The binder covers a run of β-strands toward the C-terminal end of LptC, the periplasmic protein of the LPS export ABC transporter, from Candidatus Cloacimonadota. This surface offers exposed backbone for strand pairing beside a largely hydrophobic patch. Every structure and binding outcome here is predicted, and none is measured.

The target sequence, possibly a single domain, is: MLSSCSADSLNQDTPVLEQGVADEHSEGVRMVEYRDERLDYIIEAKSMERFTDRRMMYGYQVTLTSYDKEGQVSSVIMADTTIVDDARNVVFANGNVSFKTKDGDIKTQKMFWDRNVDEIMVPTRLTLTRMGDVLRGENLRTNTKLSFAEMNTVTAEGYFDEEDFMDW

The 65-residue starting minibinder is: MRLIPETLVFGYDEDGDPYMDLRHKNLSRAEFAALARYAMKFFFGEVDEEQLERLLRNYDELVAQ

Structure prediction before any mutation:
Amino acid sequence: MLSSCSADSLNQDTPVLEQGVADEHSEGVRMVEYRDERLDYIIEAKSMERFTDRRMMYGYQVTLTSYDKEGQVSSVIMADTTIVDDARNVVFANGNVSFKTKDGDIKTQKMFWDRNVDEIMVPTRLTLTRMGDVLRGENLRTNTKLSFAEMNTVTAEGYFDEEDFMDW
Amino acid sequence: MRLIPETLVFGYDEDGDPYMDLRHKNLSRAEFAALARYAMKFFFGEVDEEQLERLLRNYDELVAQ
Repeated sequence: MLSSCSADSLNQDTPVLEQGVADEHSEGVRMVEYRDERLDYIIEAKSMERFTDRRMMYGYQVTLTSYDKEGQVSSVIMADTTIVDDARNVVFANGNVSFKTKDGDIKTQKMFWDRNVDEIMVPTRLTLTRMGDVLRGENLRTNTKLSFAEMNTVTAEGYFDEEDFMDW
Repeated sequence: MRLIPETLVFGYDEDGDPYMDLRHKNLSRAEFAALARYAMKFFFGEVDEEQLERLLRNYDELVAQ
């Protein structure tokens, strides 16, 4: 199944109350979030707007560090803007997105991460790097372990050896 | 079903074995084989020659259309 998750299917717009008020606005933010009494993630941002009634946070110049159940860093997202929907356990990232895990790195401009099912969707062009090897493509669907991947318009850098001696 | 050109799929089949599919119309056969080998090394850690032969057969059929 070649599913795509385009930017149009992502709810990236900040809902604006008619009065135009966020619950909190903070600068130089570091927030620690727990799930099931374990460290879940740490958000560091230049600035952040929080909508507590919806459990949503909008961050600018963001680093989001996620932890596994053993308390070790499992992934790091960096982006110009991030929307964290804590109620649905999803993350939207926009602008110079870097997503790093032990199994590989993704660089792109837009990314959606559903943390409940560990599914990552990239509706734009991307670079996927693993152990020094590079693949490029569009419309990626994968997970943080790179245990599956679907993408279009695939190319590789320095690939290409027709069993013998082709350079990329 | 409508096939999307130039598509890479990697995953695991019902038996838990790694599986790959690759479709590319704009590459020569040699370039396609090289891309397939590179992608297999990227995801599998090695080249699976049986799957590579399958991918090349599928490529040949696709290009013949």

Residues numbered above 100 always belong to the target. The binder's first strand pairs with the target backbone, Glu6 to Thr153, Leu8 to Met151 and Phe10 to Ala149. Its first helix sets Tyr38, Phe42 and Phe43 on the patch around the target's Leu128, Val134 and Leu135. This design is the initial running best.

The Phe44 to Gly variant is set against the running best, and its predicted binding is inferior. Phe44, in the binder's first helix, has no consistent target contact, yet with glycine the complex cannot be modelled reliably. Removing the ring and making the backbone more flexible may unsettle the helix that carries Phe42 and Phe43.

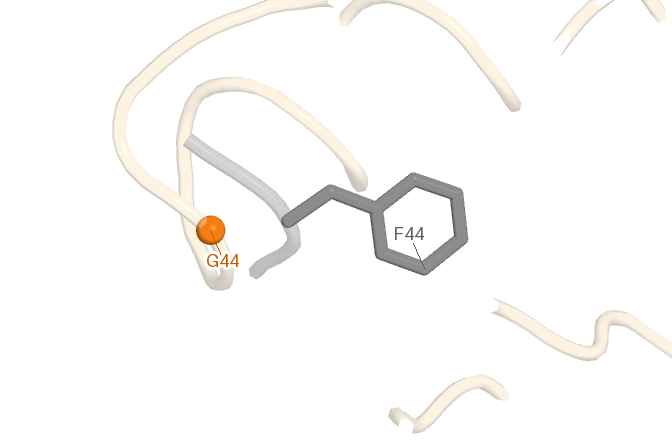
Phe44 to Gly, with the old side chain gray and the new residue orange; target residues, blue in the close-ups, are too distant to be drawn here. Each close-up shows one of several predicted models, with close polar atoms joined by dashes; the text counts only contacts that most of the models share.

The complex bearing Leu8 to Ile and Leu35 to Glu is likely looser than with the running best. Leu8 rests on the target's Met151 and Val154, and Leu35, in the first helix, on Thr155. The variant has no dependable placement. A branch near the backbone at position 8 or a charge at 35 could disturb that packing, but their effects cannot be separated.

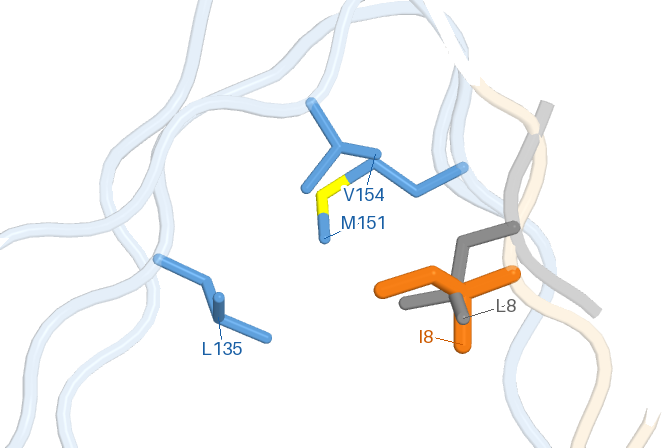
Leu8 to Ile, with the target's Leu135, Met151 and Val154.

Versus the running best, the variant with Phe10 to Ile and Leu35 to Gln is probably the weaker binder. Phe10 lies against the target's Ser147 and Phe148, so one edit removes an aromatic ring from the paired strand while the other makes a helix contact polar. The binding arrangement becomes uncertain, and either edit could be responsible.

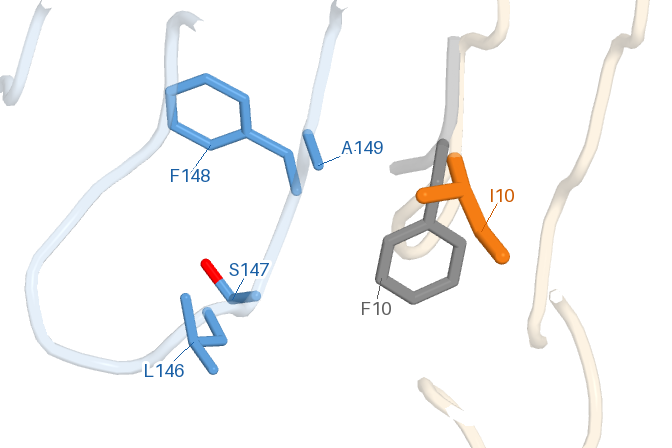
Phe10 to Ile, with the target's Leu146, Ser147, Phe148 and Ala149.

With Thr7 to Lys and Val9 to Ile, predicted binding is indistinguishable from that of the running best. Thr7 hydrogen-bonds to the target's Asn152, whereas lysine forms a salt bridge with Glu150. Ile9 only grazes Ala149 and Glu150, where valine packs against the latter, and Leu8 loses Met151. The gains and losses may cancel, and neither edit is kept.

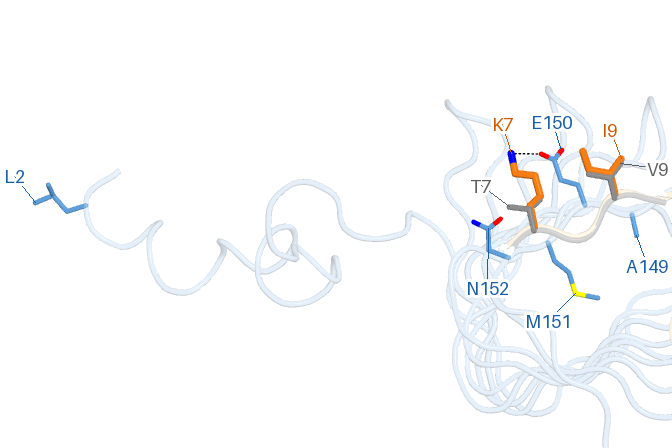
Thr7 to Lys and Val9 to Ile, with the target's Ala149, Glu150, Met151 and Asn152.

The complex formed by the target and the binder bearing Leu35 to Phe is likely looser than with the running best. Leucine's contact with Thr155 gives way to a model with no trustworthy placement. The ring keeps the position hydrophobic, but its larger, flatter shape may not fit with the helix seated as it is.

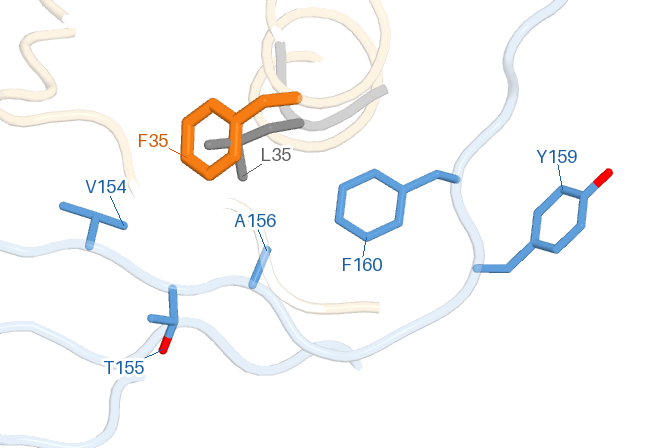
Leu35 to Phe, with the target's Val154, Thr155, Ala156, Tyr159 and Phe160.

Versus the running best, the variant with Glu6 to Pro and Leu35 to Ala is probably the weaker binder. Glu6 pairs with the backbone of Thr153, and proline, which lacks an amide hydrogen, generally suits strand pairing poorly. Alanine removes most of the side chain that meets Thr155. No convincing complex emerges, and the cost cannot be assigned to one edit.

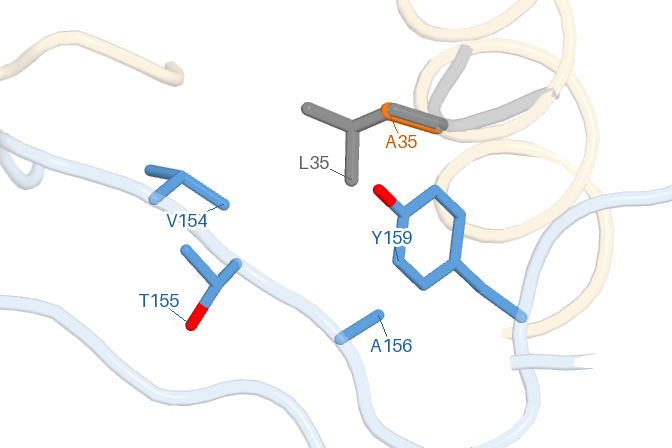
Leu35 to Ala, with the variant overlaid on the earlier design's pose, near the target's Val154, Thr155, Ala156 and Tyr159.

The variant with Pro5 to Ala and Leu56 to Asn is set against the running best, and its predicted binding is far superior. Neither original residue holds a steady target contact. Ala5 now forms a backbone hydrogen bond with Val154, while Asn56, in the second helix, just brushes Asp167. The binder shifts, and its Met1 pairs with Gly158 and packs against Phe160 and Phe165. In exchange, Leu8 loses Met151, Tyr38 its packing on Val134, and Phe43 its contact with Ala149.

Restoring an amide hydrogen at position 5 plausibly lets strand pairing extend to the binder's N-terminus, although neither edit is tested alone. Both are carried forward in the new running best.

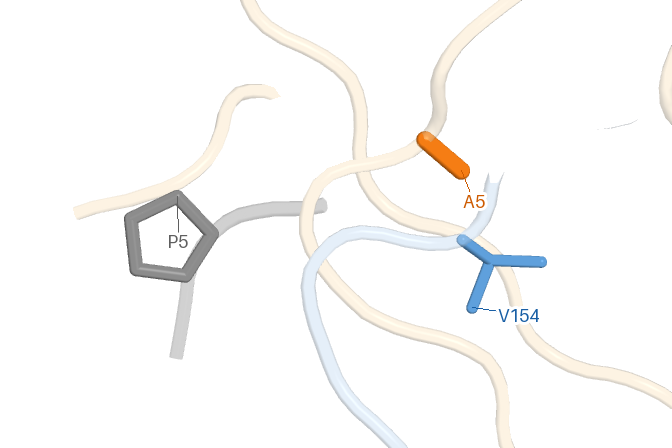
Pro5 to Ala beside the target's Val154, with the old binder overlaid on the new pose.

The complex bearing Glu6 to Leu and Phe10 to Tyr is likely looser than with the running best. Leu6 keeps the backbone bond to Thr153, and Tyr10 keeps both the bond to Ala149 and the packing on Phe148 and Ala149. These unchanged contacts do not explain the decline.

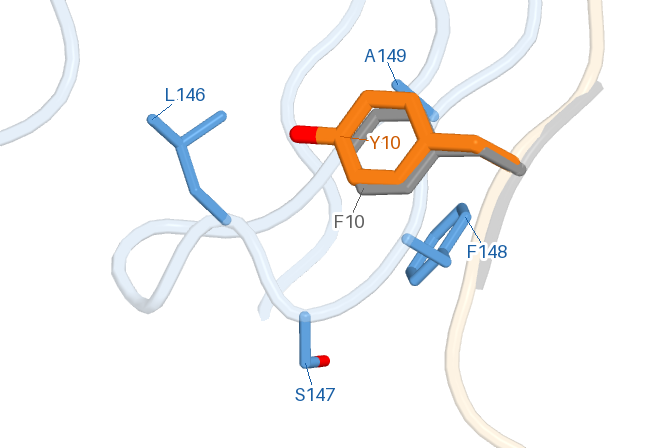
Phe10 to Tyr, with the target's Leu146, Ser147, Phe148 and Ala149.

Versus the running best, the Phe43 to Arg variant is probably an equally good binder. Phenylalanine packs against the target's Leu128, Leu135 and Met151. Arginine gives this up and brings its positive charge close to Arg130, but hydrogen-bonds to the backbone of Leu146. Along the binder's strand, Thr7 bonds to Asn152 and Tyr12 pairs with Ser147, while Phe10 loses Phe148. The new polar contacts may offset the lost packing. Phe43 stays.

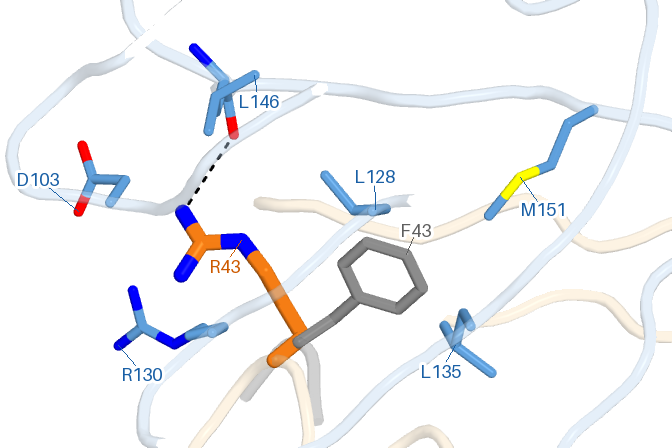
Phe43 to Arg, with the target's Asp103, Leu128, Arg130, Leu135, Leu146 and Met151.

The Arg2 to Ala variant is set against the running best, and its predicted binding is indistinguishable. Near the start of the strand, Arg2 packs on the target's Thr155 and forms a salt bridge with Glu157. Alanine hardly reaches them, and the binder's Arg37 also loses Asp164. The salt bridge appears dispensable, perhaps because water competes for such charges. Arg2 remains.

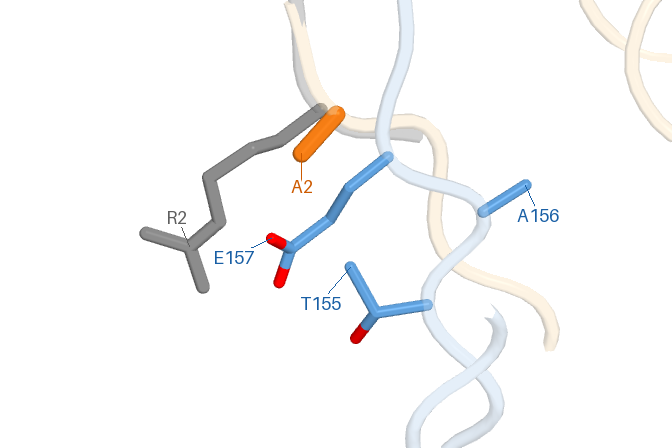
Arg2 to Ala, with the target's Thr155, Ala156 and Glu157.

The complex formed by the target and the binder bearing Ile4 to Thr is likely tighter than with the running best. Isoleucine simply packs on Thr155. Threonine touches both Thr153 and Thr155 and hydrogen-bonds to the latter, while the binder's Leu3 gains Phe165. Threonine keeps the β-branching that favors a strand, and its hydroxyl plausibly suits these polar neighbors better. The edit joins the running best.

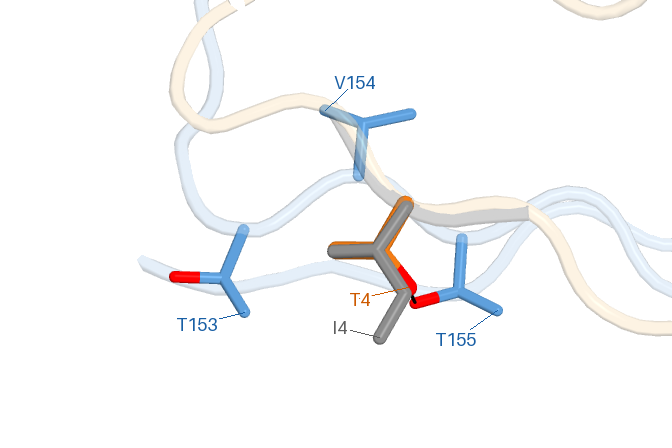
Ile4 to Thr, with the target's Thr153, Val154 and Thr155.

Versus the running best, the Ser28 to Thr variant is probably an equally good binder. The position lies in a loop before the first helix, and neither side chain keeps contact with the target. An extra methyl group here seems immaterial, and serine stays.

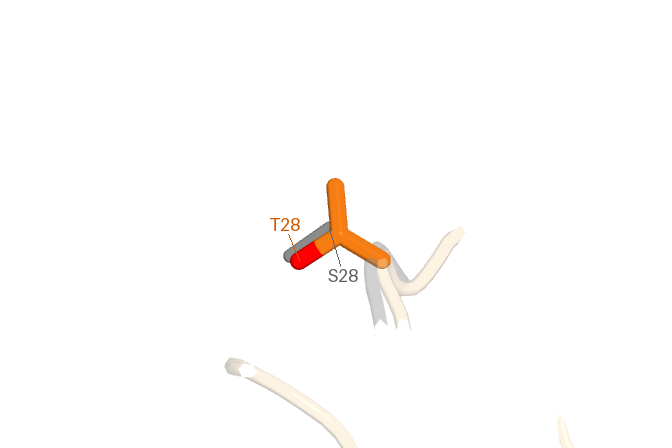
Ser28 to Thr, with no target residue near enough to be drawn.

The Phe42 to Asn variant is set against the running best, and its predicted binding is far inferior. The ring of Phe42 spreads across the target's Leu128, Thr129, Arg130, Asp133, Val134 and Leu135. Asparagine retains Leu135 and hydrogen-bonds to the backbone of Asp133, but the remaining packing and a backbone bond to Arg130 disappear. Leu3 also loses Phe165. A small polar amide apparently cannot replace the broad nonpolar surface that fills this site.

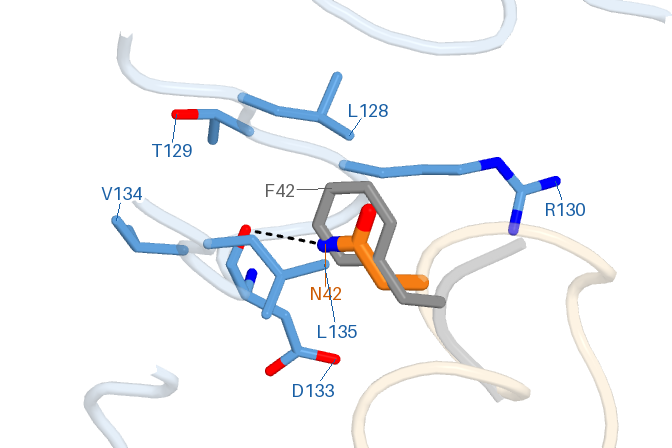
Phe42 to Asn, with the target's Leu128, Thr129, Arg130, Asp133, Val134 and Leu135.

The complex bearing Ala5 to Glu is likely much looser than with the running best. The backbone bond to Val154 survives, and the only loss is between the binder's Phe43 and Met151, which hardly explains so large a drop. A longer, charged side chain may be poorly accommodated beside the hydrophobic Val154, so an available amide hydrogen is seemingly not all this position needs.

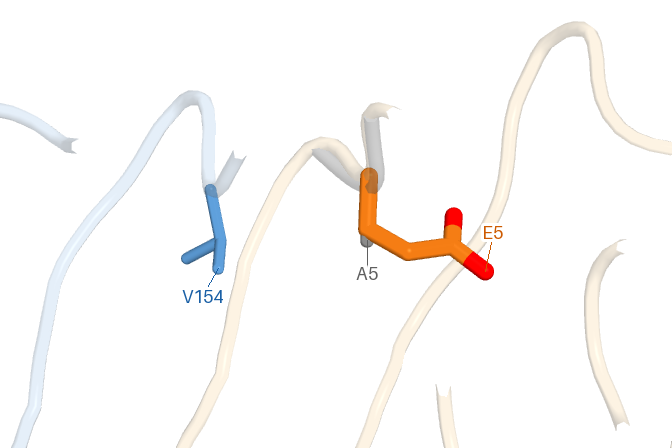
Ala5 to Glu, with the target's Val154.

Versus the running best, the variant with Ser28 to Thr and Glu53 to Arg is probably an equally good binder. Thr28 again stays clear of the target. In the second helix, Glu53 has no lasting contact and arginine only skims the target's terminal Trp168, presumably too little to matter. Neither edit is kept.

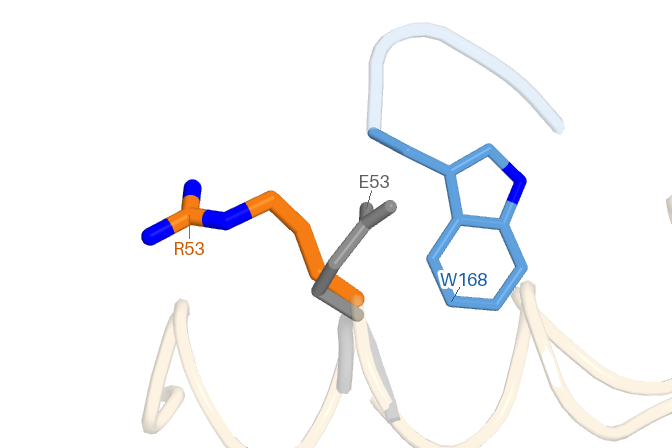
Glu53 to Arg, with the target's Trp168.

The Asn56 to Ser variant is set against the running best, and its predicted binding is indistinguishable. Asparagine touches Trp168 lightly, whereas serine packs against it and hydrogen-bonds to its backbone. The binder's Phe32 also reaches Trp168, and Arg37 bonds to the backbone of Asp167. These additions may count for little because chain ends tend to be mobile. Asn56 is retained.

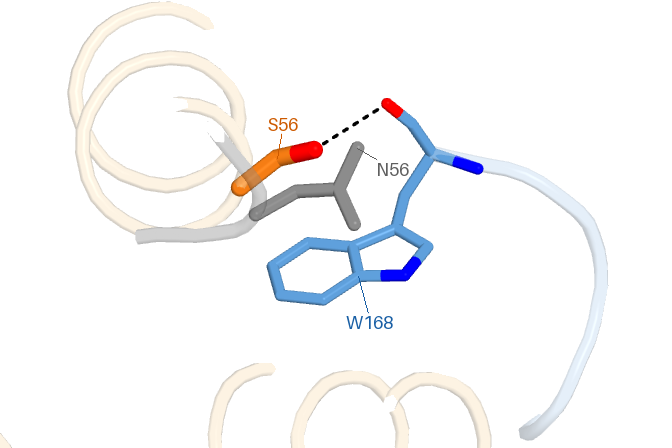
Asn56 to Ser, with the target's Trp168.

The complex bearing Arg2 to Asn is likely no different from that of the running best. Asparagine preserves the packing on Thr155 and Glu157 but not the salt bridge, and Arg37 again loses Asp164. As with alanine, the charge at position 2 seems unnecessary. The running best is unchanged.

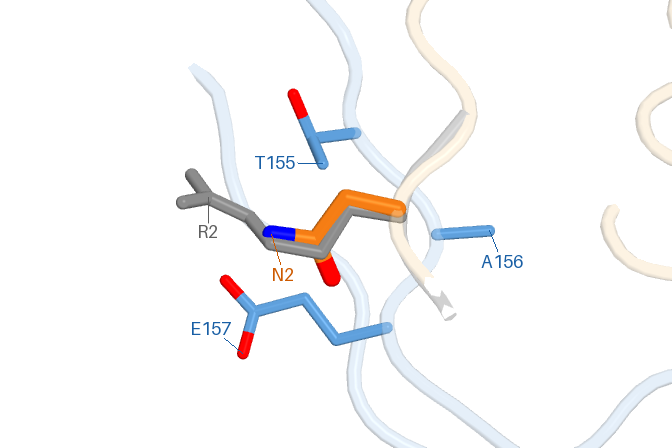
Arg2 to Asn, with the target's Thr155, Ala156 and Glu157.

Versus the running best, the Leu35 to Phe variant is probably the stronger binder. Leucine now rests on the target's Ala156, and phenylalanine spans both Ala156 and Val154, although Phe43 loses Met151. The same edit is predicted to weaken the starting design, where Leu35 meets Thr155. The intervening shift of the binder may have given the ring a nonpolar surface it can fit against. The edit is kept.

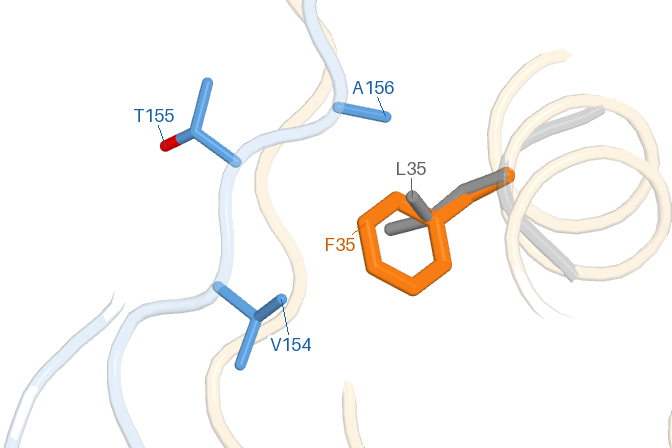
Leu35 to Phe, with the target's Val154, Thr155 and Ala156.

The overall best design carries Ile4 to Thr, Pro5 to Ala, Leu35 to Phe and Leu56 to Asn. It has a confidently modelled interface and is predicted to bind far better than the starting design.

Its sequence is: MRLTAETLVFGYDEDGDPYMDLRHKNLSRAEFAAFARYAMKFFFGEVDEEQLERLNRNYDELVAQ

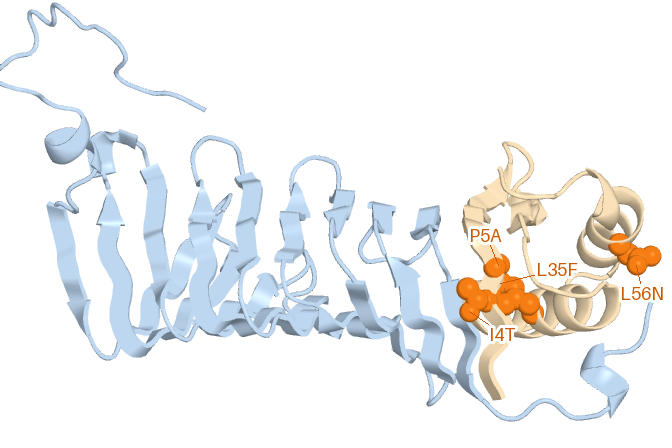
The whole final complex, with the target pale blue, the binder pale orange and side chains that differ from the start shown as orange spheres.

For this target, the predictions favor a long paired strand, running from binder Met1 at Gly158 to Phe10 at Ala149. Position 5 does best with small, uncharged alanine and its free amide hydrogen, and position 4 with threonine, whose hydroxyl meets Thr155. Leu8 and Phe10 supply nonpolar packing, though their replacements are tested only alongside other edits.

Beside the strand, the predictions favor aromatic side chains on the first helix. Phe42 has the clearest support, covering the patch around Leu128 and Leu135, with Tyr38 packed nearby. Phenylalanine at 35 helps only in the later design, where it reaches Val154 and Ala156. Position 43 tolerates arginine, while the salt bridge from position 2 and extra contacts with Trp168 bring no clear predicted benefit.

The predictions argue against a small polar residue at 42, glutamate at 5 and glycine at 44, and, less directly, against proline within the pairing strand.